# Mutating a minibinder against a WYL domain-containing protein

The target is a WYL domain-containing protein from Deferribacterales, possibly just one domain of it.

Target sequence: MLLNLHERVRVGAVFDSSPKPVWFSLSGEKVVVKEICYRWKERSGSDIIHKYTVTDGFNVFELSFSAMDACWYLEAMDEGDGK

Starting minibinder, 63 residues: SNLEFSPSLKAKYVVLMAHHYKNFSKDRQAEIVRTLGKFMKMPEAEVRESLETGDLSSILAQQ

Backbone model:
């Protein structure tokens, strides 16, 4: 079951041609992005939101990057295995 | 395949992508069907039917 959030989150990312998240902080712990399972963009008014479905090998998370805010958010995570 | 996903992890990914499916454009819906078909090793037609109907039981039963 998904938990829908929208919480500002600290993300380590590589900016090559577009932002690529490598890790993020969750509850004081570093979560390493093992794979980006899917990525897409959404328009929100004049903003472009980069969206990512990522996994650390155990759980699935949805991250977003607001181009206008230059901020990352944790948008969703699975409720399963103690999260 | 890419990453050795456990059945639980595959299920979590499928549920997350299914949550967005109805809000995606037709082109993006087709891309998701292709991606999940590869990932779950399922025919695209079965994947598409499950996502269109919202009945994920067939996909989730794959593992």
């Amino acid at each position: 079951m998904l938990l829908n959030l929208h919480e500002r989150v600290r993300v380590g990312a590589v900016f090559d041609s577009s932002p690529k998240p490598v890790w993020f902080s969750l509850s004081g712990e570093k979560v390493v992005v093992k794979e980006i399972c899917y990525r897409w963009k959404e328009r929100s008014g004049s903003d472009i939101i980069h969206k990512y479905t990522v996994t650390d090998g155990f759980n699935v998370f949805e991250l977003s990057f607001s181009a206008m805010d230059a901020c990352w958010y944790l948008e969703a995570m699975d409720e399963g295995d103690g999260k | 395949s890419n990453l050795e996903f456990s059945p639980s992890l595959k299920a979590k990914y499928v549920v997350l992508m299914a949550h967005h499916y109805k809000n995606f454009s037709k082109d993006r819906q087709a891309e998701i069907v292709r991606t999940l078909g590869k990932f779950m090793k399922m025919p695209e037609a079965e994947v598409r039917e499950s996502l269109e109907t919202g009945d994920l039981s067939s996909i989730l039963a794959q593992q």

Every structure here, and every gain, loss or tie in binding, is a computational estimate rather than a measurement.

The site lies mostly on the target's β-strands. Binder helix 1 crosses target Cys37, Thr53 and Val60, and reaches the loop from Gly57 to Asn59 and the acidic Glu62 and Asp78. Binder helix 2 meets the target's aromatic Tyr38 and Trp40. Each trial mutates the current lead, the best design so far.

## 1. Serine in place of Lys12, isoleucine in place of His20

The variant with both mutations is predicted to bind less tightly than the starting design, which remains the current lead. In helix 1, Lys12 hydrogen-bonds to target Asn59 and the Phe58 backbone and forms a salt bridge with Asp78. Binder His20 rests on target Trp40 and hydrogen-bonds to Glu62.

The variant cannot be placed reliably, so its contacts are unknown. Serine is short and uncharged, and isoleucine's side chain cannot hydrogen-bond, so either mutation could be responsible.

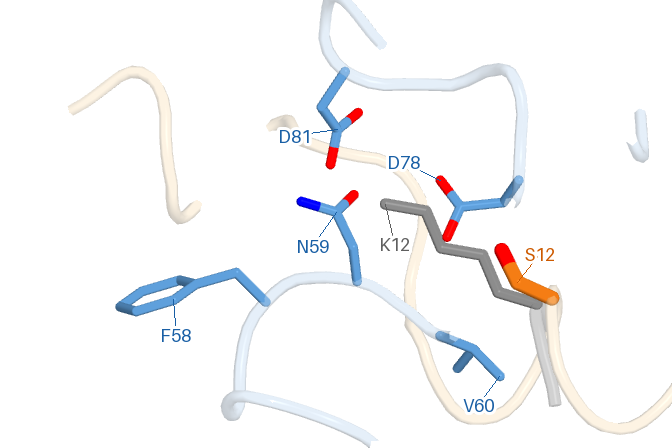
Serine (orange) in place of Lys12 (gray), laid onto the earlier pose, with target Phe58, Asn59, Val60 and Asp78 in blue. Each close-up shows one of several predicted models, with close polar atoms joined by dashes; the text follows the consensus of the predictions, so the two can differ.

## 2. Tyrosine in place of Leu3, arginine in place of Ile32

Carrying these mutations, the binder is expected to attach less firmly, and neither is kept. Leu3, in the opening loop, lies against target Lys34 and Glu35, while Ile32 in helix 2 touches target Tyr38.

No dependable arrangement emerges for the variant. A bulky ring may fit the first spot poorly, or a charge may be unwelcome at the second, but the two effects cannot be separated.

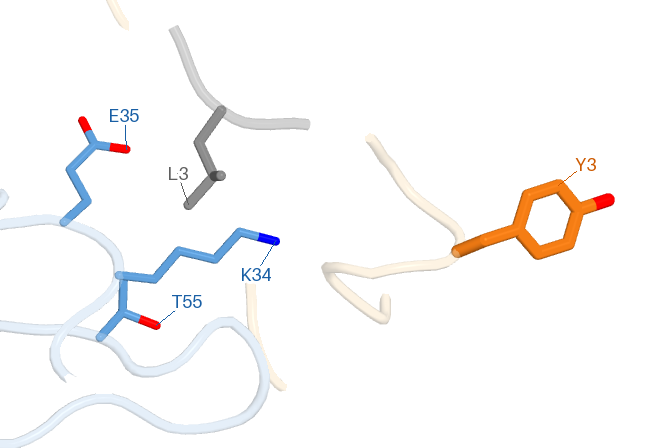
Tyrosine in place of Leu3, laid onto the earlier pose, beside target Lys34, Glu35 and Thr55.

## 3. Glutamine in place of Met17

This mutation likely makes a looser binder, by prediction, and the current lead stands. Met17 extends from helix 1 to target Tyr38 and Thr53, whereas the variant's position is uncertain. Glutamine has similar length but ends in a polar amide. Burying an amide without hydrogen-bond partners is costly, which may explain the loss.

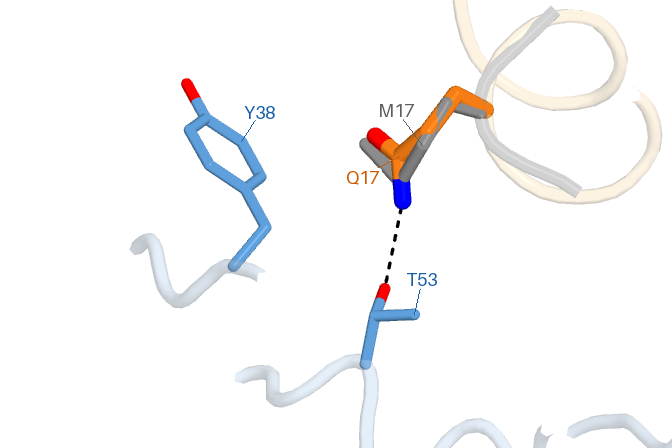
Glutamine in place of Met17, with target Tyr38 and Thr53.

## 4. Glutamine in place of Lys12

With this mutation, modelled binding suffers, so lysine stays. Glutamine could in principle mimic lysine's hydrogen bonds to the target loop, but it cannot form the salt bridge with target Asp78. The variant has no trustworthy placement to check this against. One inference is that this design depends on having a positive charge near that aspartate.

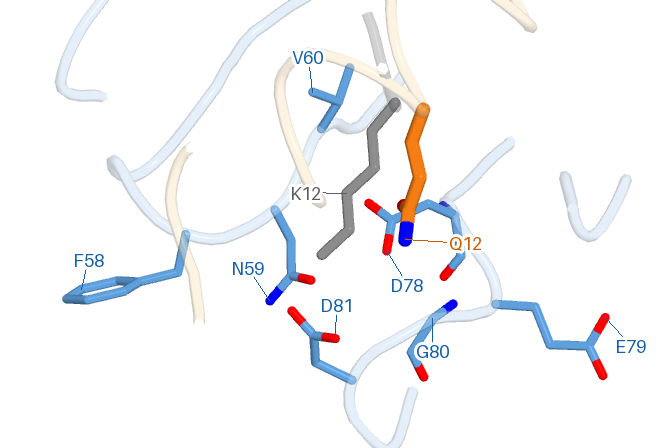
Glutamine in place of Lys12, laid onto the earlier pose, near target Phe58, Asn59, Val60 and Asp78.

## 5. Glycine in place of Arg28

It would seem that this mutation leaves computed affinity lower, and it is dropped. Arg28, in helix 2, lies along target Tyr38 and Trp40 and hydrogen-bonds to the tyrosine. How the variant sits is unresolved. Glycine has no side chain to cover the rings and also tends to destabilize helices, so both effects may contribute.

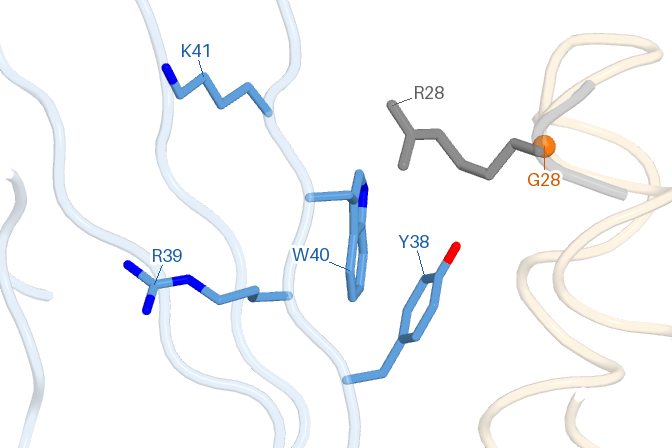
Glycine in place of Arg28, with target Tyr38, Arg39, Trp40 and Lys41.

## 6. Glutamine in place of Leu16

This variant is predicted to bind less tightly than the current lead and is set aside. Leu16, in helix 1, nestles among target Leu2, Thr53, Val60 and Phe61. The new contacts cannot be assigned, but this largely hydrophobic patch probably offers an amide little in return for the water it must shed.

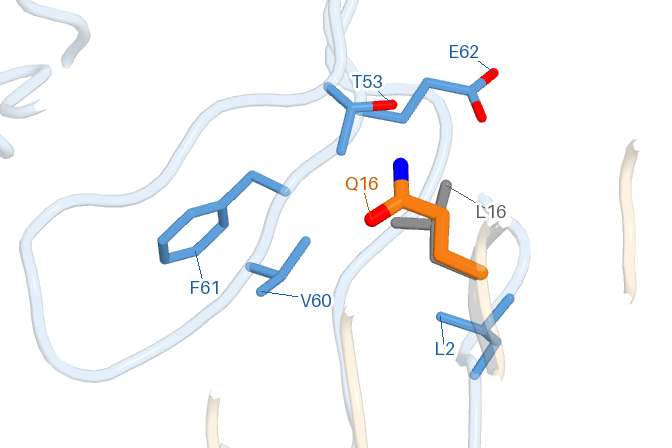
Glutamine in place of Leu16, laid onto the earlier pose, among target Leu2, Thr53, Val60 and Phe61.

## 7. Alanine in place of Leu9, leucine in place of Phe24

Carrying this pair, the binder is expected to hold the target less firmly, so the current lead is unchanged. Leu9 in helix 1 covers the target from Gly57 to Val60. Phe24, in the loop after that helix, meets target Trp40.

The variant settles into no clear binding mode. Both replacements are nonpolar but smaller, so lost surface contact at either position is a plausible cause.

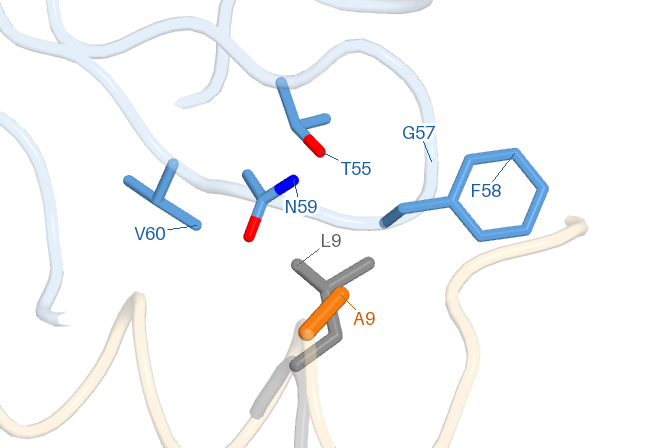
Alanine in place of Leu9, with target Gly57, Phe58, Asn59 and Val60.

## 8. Serine in place of Leu3, glutamine in place of Leu9

These mutations likely loosen modelled binding, and both are discarded. Binder Leu3 ordinarily touches target Lys34 and Glu35, and binder Leu9 the target loop around Phe58. The variant's fit is too uncertain to read. Polar replacements may shield these surfaces less well, though neither mutation can be blamed individually.

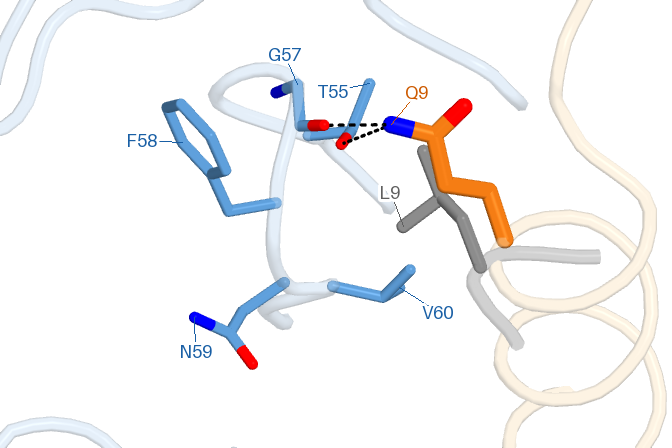
Glutamine in place of Leu9, with target Thr55 and Gly57 through Val60.

## 9. Valine in place of Leu16

Valine here appears to leave predicted affinity lower, and leucine is retained. The variant gives no reliable picture of the patch formed by target Leu2, Thr53, Val60 and Phe61. Valine is hydrophobic, but it is shorter than leucine and less comfortable in a helix. Together with trial 6, this suggests that the position needs reach as well as nonpolar character.

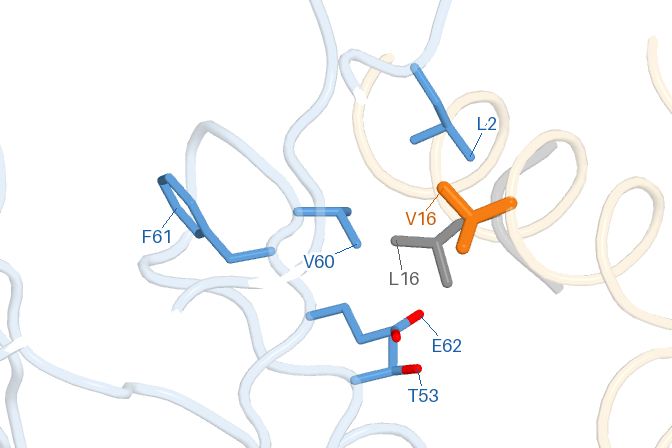
Valine in place of Leu16, laid onto the earlier pose, among target Leu2, Thr53, Val60 and Phe61.

## 10. Arginine in place of Val15

This variant is predicted to bind more tightly and becomes the current lead. Val15, in helix 1, only grazes target Leu2, whereas the long, positively charged Arg15 forms a salt bridge with target Asp78.

Binder Lys12 loses its own salt bridge to that aspartate. The charge pair has thus changed hands, and the gain may mean that position 15 is better placed to supply it.

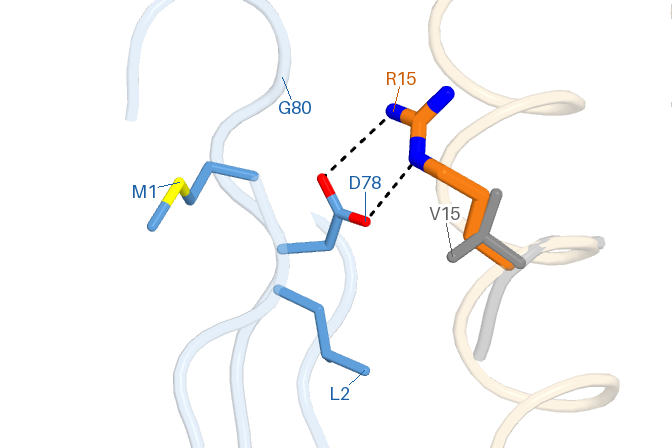
Arginine in place of Val15, with target Met1, Leu2, Asp78 and Gly80.

## 11. Leucine in place of Arg15

Carrying leucine here, the binder is expected to attach far less firmly, so arginine stays. Leucine cannot form the salt bridge with target Asp78, and the complex is no longer modelled with confidence. Since both valine and leucine fare worse than arginine, charge and reach seem to matter more here than hydrophobic bulk.

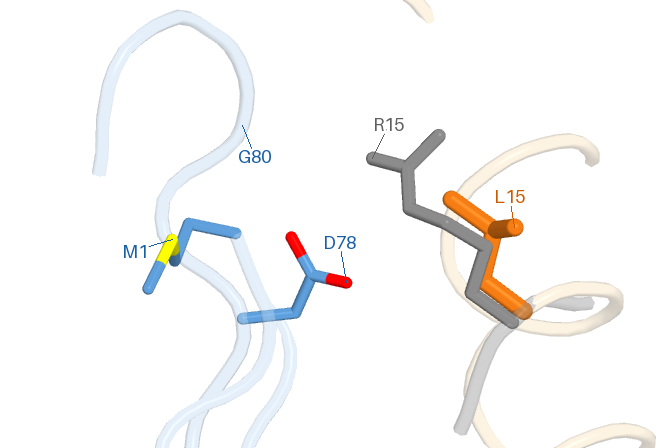
Leucine in place of Arg15, laid onto the earlier pose, near target Met1, Asp78 and Gly80.

## 12. Aspartate in place of Glu31

With this mutation, computed binding improves greatly, and Asp31 joins the current lead. Both the old and new helix 2 residues touch target Tyr38 and hydrogen-bond to it, so the contacts do not explain the gain. Aspartate is one methylene shorter and might give up less freedom on binding, but that is conjecture.

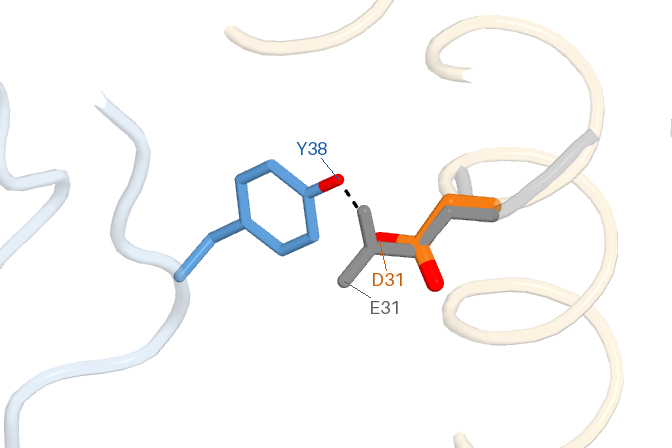
Aspartate in place of Glu31, beside target Tyr38.

## 13. Valine in place of Tyr13, methionine in place of Leu16

It would seem that these helix 1 mutations leave predicted affinity higher, and both are carried forward. Val13 still touches target Cys37 but lacks tyrosine's hydrogen bond to that residue's backbone and its contact with Thr53. Leu16, by this stage, touches only target Val60 and Phe61, while Met16 also reaches target Leu2, Thr53, Ala76 and Met77.

Elsewhere, binder Lys12 loses its packing against target Glu79 and Gly80, and binder Met17 leaves target Thr53. A long, flexible methionine may fill the patch well enough to outweigh these losses, but neither mutation is tested alone.

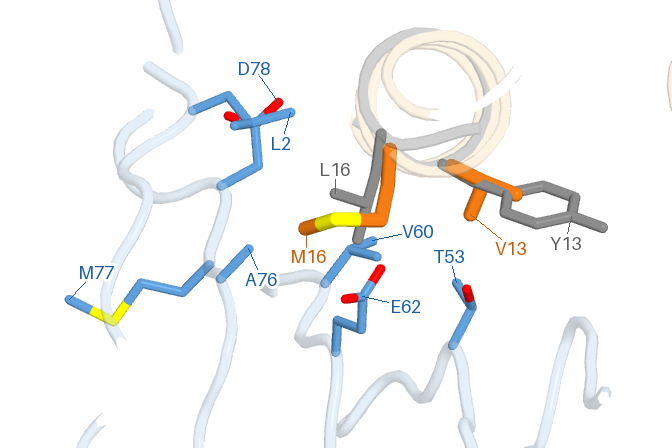
Methionine in place of Leu16 and valine in place of Tyr13, with target Leu2, Thr53, Val60, Ala76 and Met77.

## 14. Phenylalanine in place of both Ser8 and Met17

This pair likely makes a looser binder, as modelled, and is not kept. In helix 1, position 8 only brushes target Asp81 with either side chain, and Phe17 meets target Tyr38 as Met17 does. These contacts leave the loss unexplained. A rigid ring may fit position 17 poorly, or an exposed one may be unfavorable at position 8.

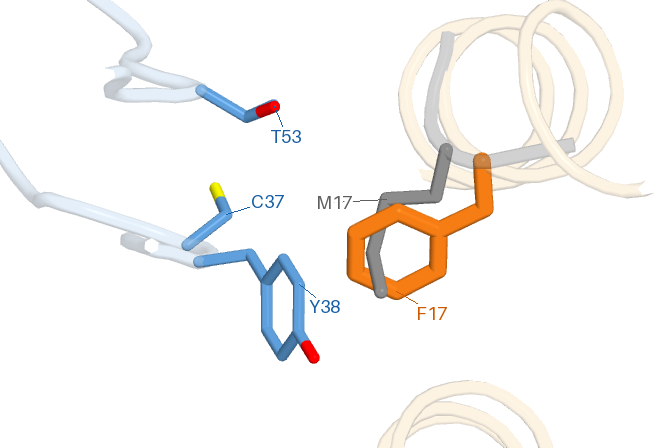
Phenylalanine in place of Met17, with target Cys37, Tyr38 and Thr53.

## 15. Leucine in place of Ile32

This variant is predicted to bind about as tightly as the current lead, which keeps isoleucine. Either isomer rests against target Tyr38 from helix 2, suggesting that the contact tolerates a change in branching. Binder His19 loses a hydrogen bond to target Asn4 at no evident net cost.

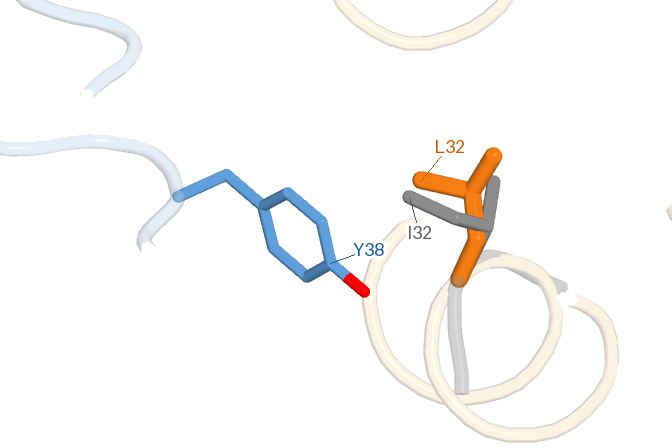
Leucine in place of Ile32, beside target Tyr38.

## 16. Glutamine in place of Lys12

Carrying this mutation, the binder is now expected to attach with about equal firmness, and lysine remains. Gln12 preserves the hydrogen bond to target Asn59 and the contacts with Val60 and Asp78. It bonds to the target backbone at Asp78, where lysine uses Phe58 and Gly80.

Why does the outcome differ from trial 4? Probably because binder Arg15 now supplies the salt bridge, although the other intervening mutations may also cushion the change.

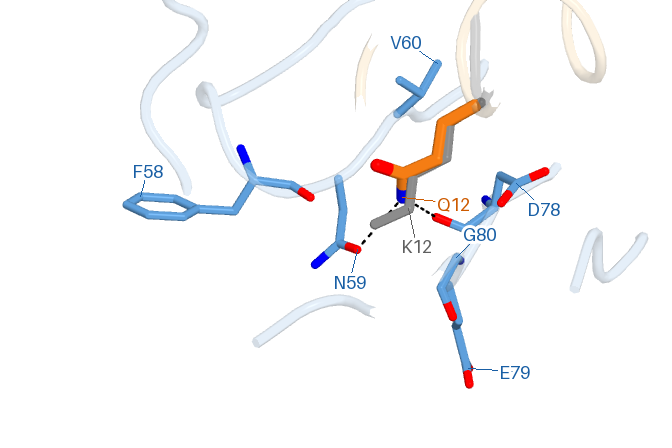
Glutamine in place of Lys12, with target Phe58, Asn59, Val60, Asp78 and Gly80.

## 17. Arginine in place of His19

This mutation likely makes modelled binding neither tighter nor looser, and it is not adopted. Like histidine, Arg19 in helix 1 touches target Leu2 and hydrogen-bonds to Asn4, and it adds a salt bridge with Glu62. Binder Met17 regains target Thr53, while binder Met16 loses target Leu2. These shifts may cancel, or the new charge pair may only repay the cost of shedding water.

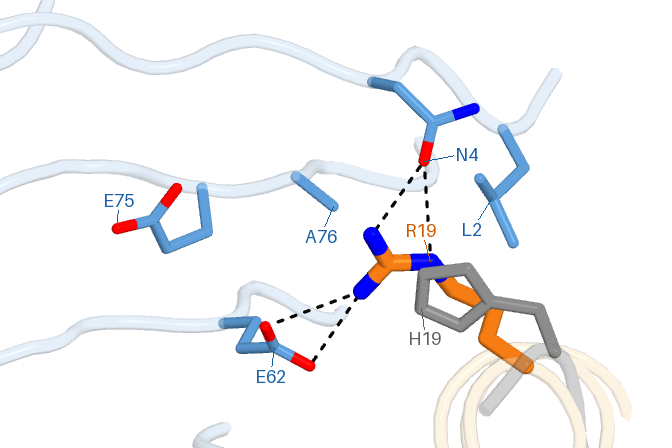
Arginine in place of His19, with target Leu2, Asn4 and Glu62.

## 18. Leucine in place of both Ile32 and Phe39

With these helix 2 mutations, predicted binding improves, and both are kept. Leu32 maintains the contact with target Tyr38. Phe39 has no consistent target partner, whereas Leu39 lies against target Glu35 and Cys37.

Binder Arg15 gains packing against target Leu2 and Asp78, and binder Met16 against target Glu62. Binder Phe5 leaves target Glu35 and Thr55, and binder His19 leaves target Leu2. Because Leu32 alone is neutral in trial 15, the gain probably comes from Leu39, alone or in cooperation with it.

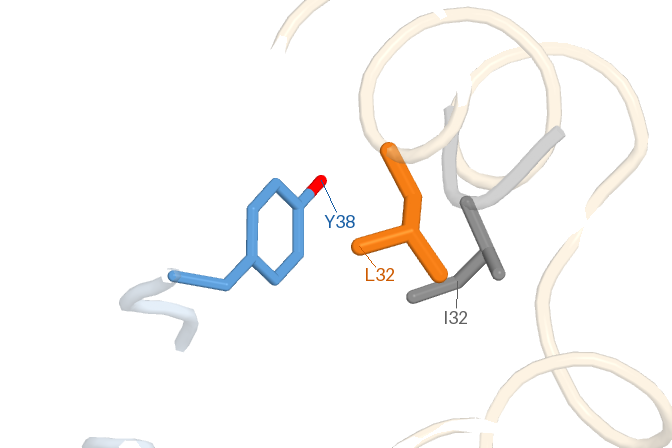
Leucine in place of Ile32, with target Tyr38.

## The best design

The design from trial 18 ranks highest and is predicted to bind far better than the start. It differs by Val13, Arg15, Met16, Asp31, Leu32 and Leu39, and its interface is modelled with confidence.

Final sequence: SNLEFSPSLKAKVVRMMAHHYKNFSKDRQADLVRTLGKLMKMPEAEVRESLETGDLSSILAQQ

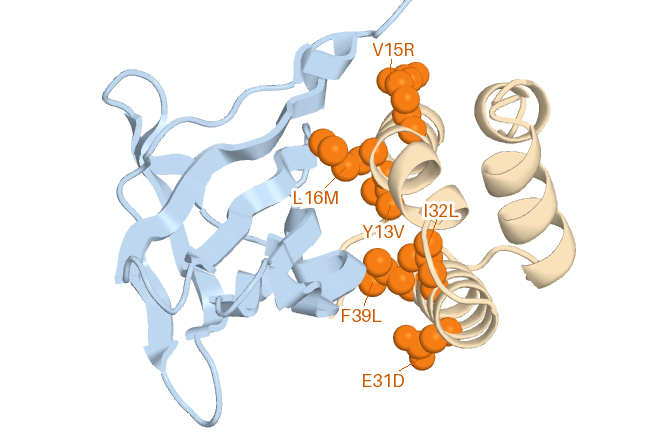
The whole final complex, with the target pale blue, the binder pale orange and side chains that differ from the start as orange spheres.

## What this target wants from a binder

On helix 1, the predictions favor long, flexible nonpolar side chains at positions 16 and 17, facing the target's Val60 patch and Tyr38 respectively. They also favor a positive partner for target Asp78, best supplied here by binder Arg15. In a design that has it, position 12 accepts lysine or glutamine for hydrogen bonding. Position 13 can be small, at least alongside binder Met16.

On helix 2, they favor surrounding target Tyr38 with arginine at 28, aspartate at 31 and leucine or isoleucine at 32, while leucine at 39 reaches target Glu35 and Cys37. Binder Leu3, Leu9, His20 and Phe24 also line the interface, though they are tested only in paired mutations.

The predictions disfavor glutamine at 16 or 17, valine at 16, valine or leucine at 15, and glycine at 28. An added salt bridge, as at position 19, does not by itself promise tighter computed binding.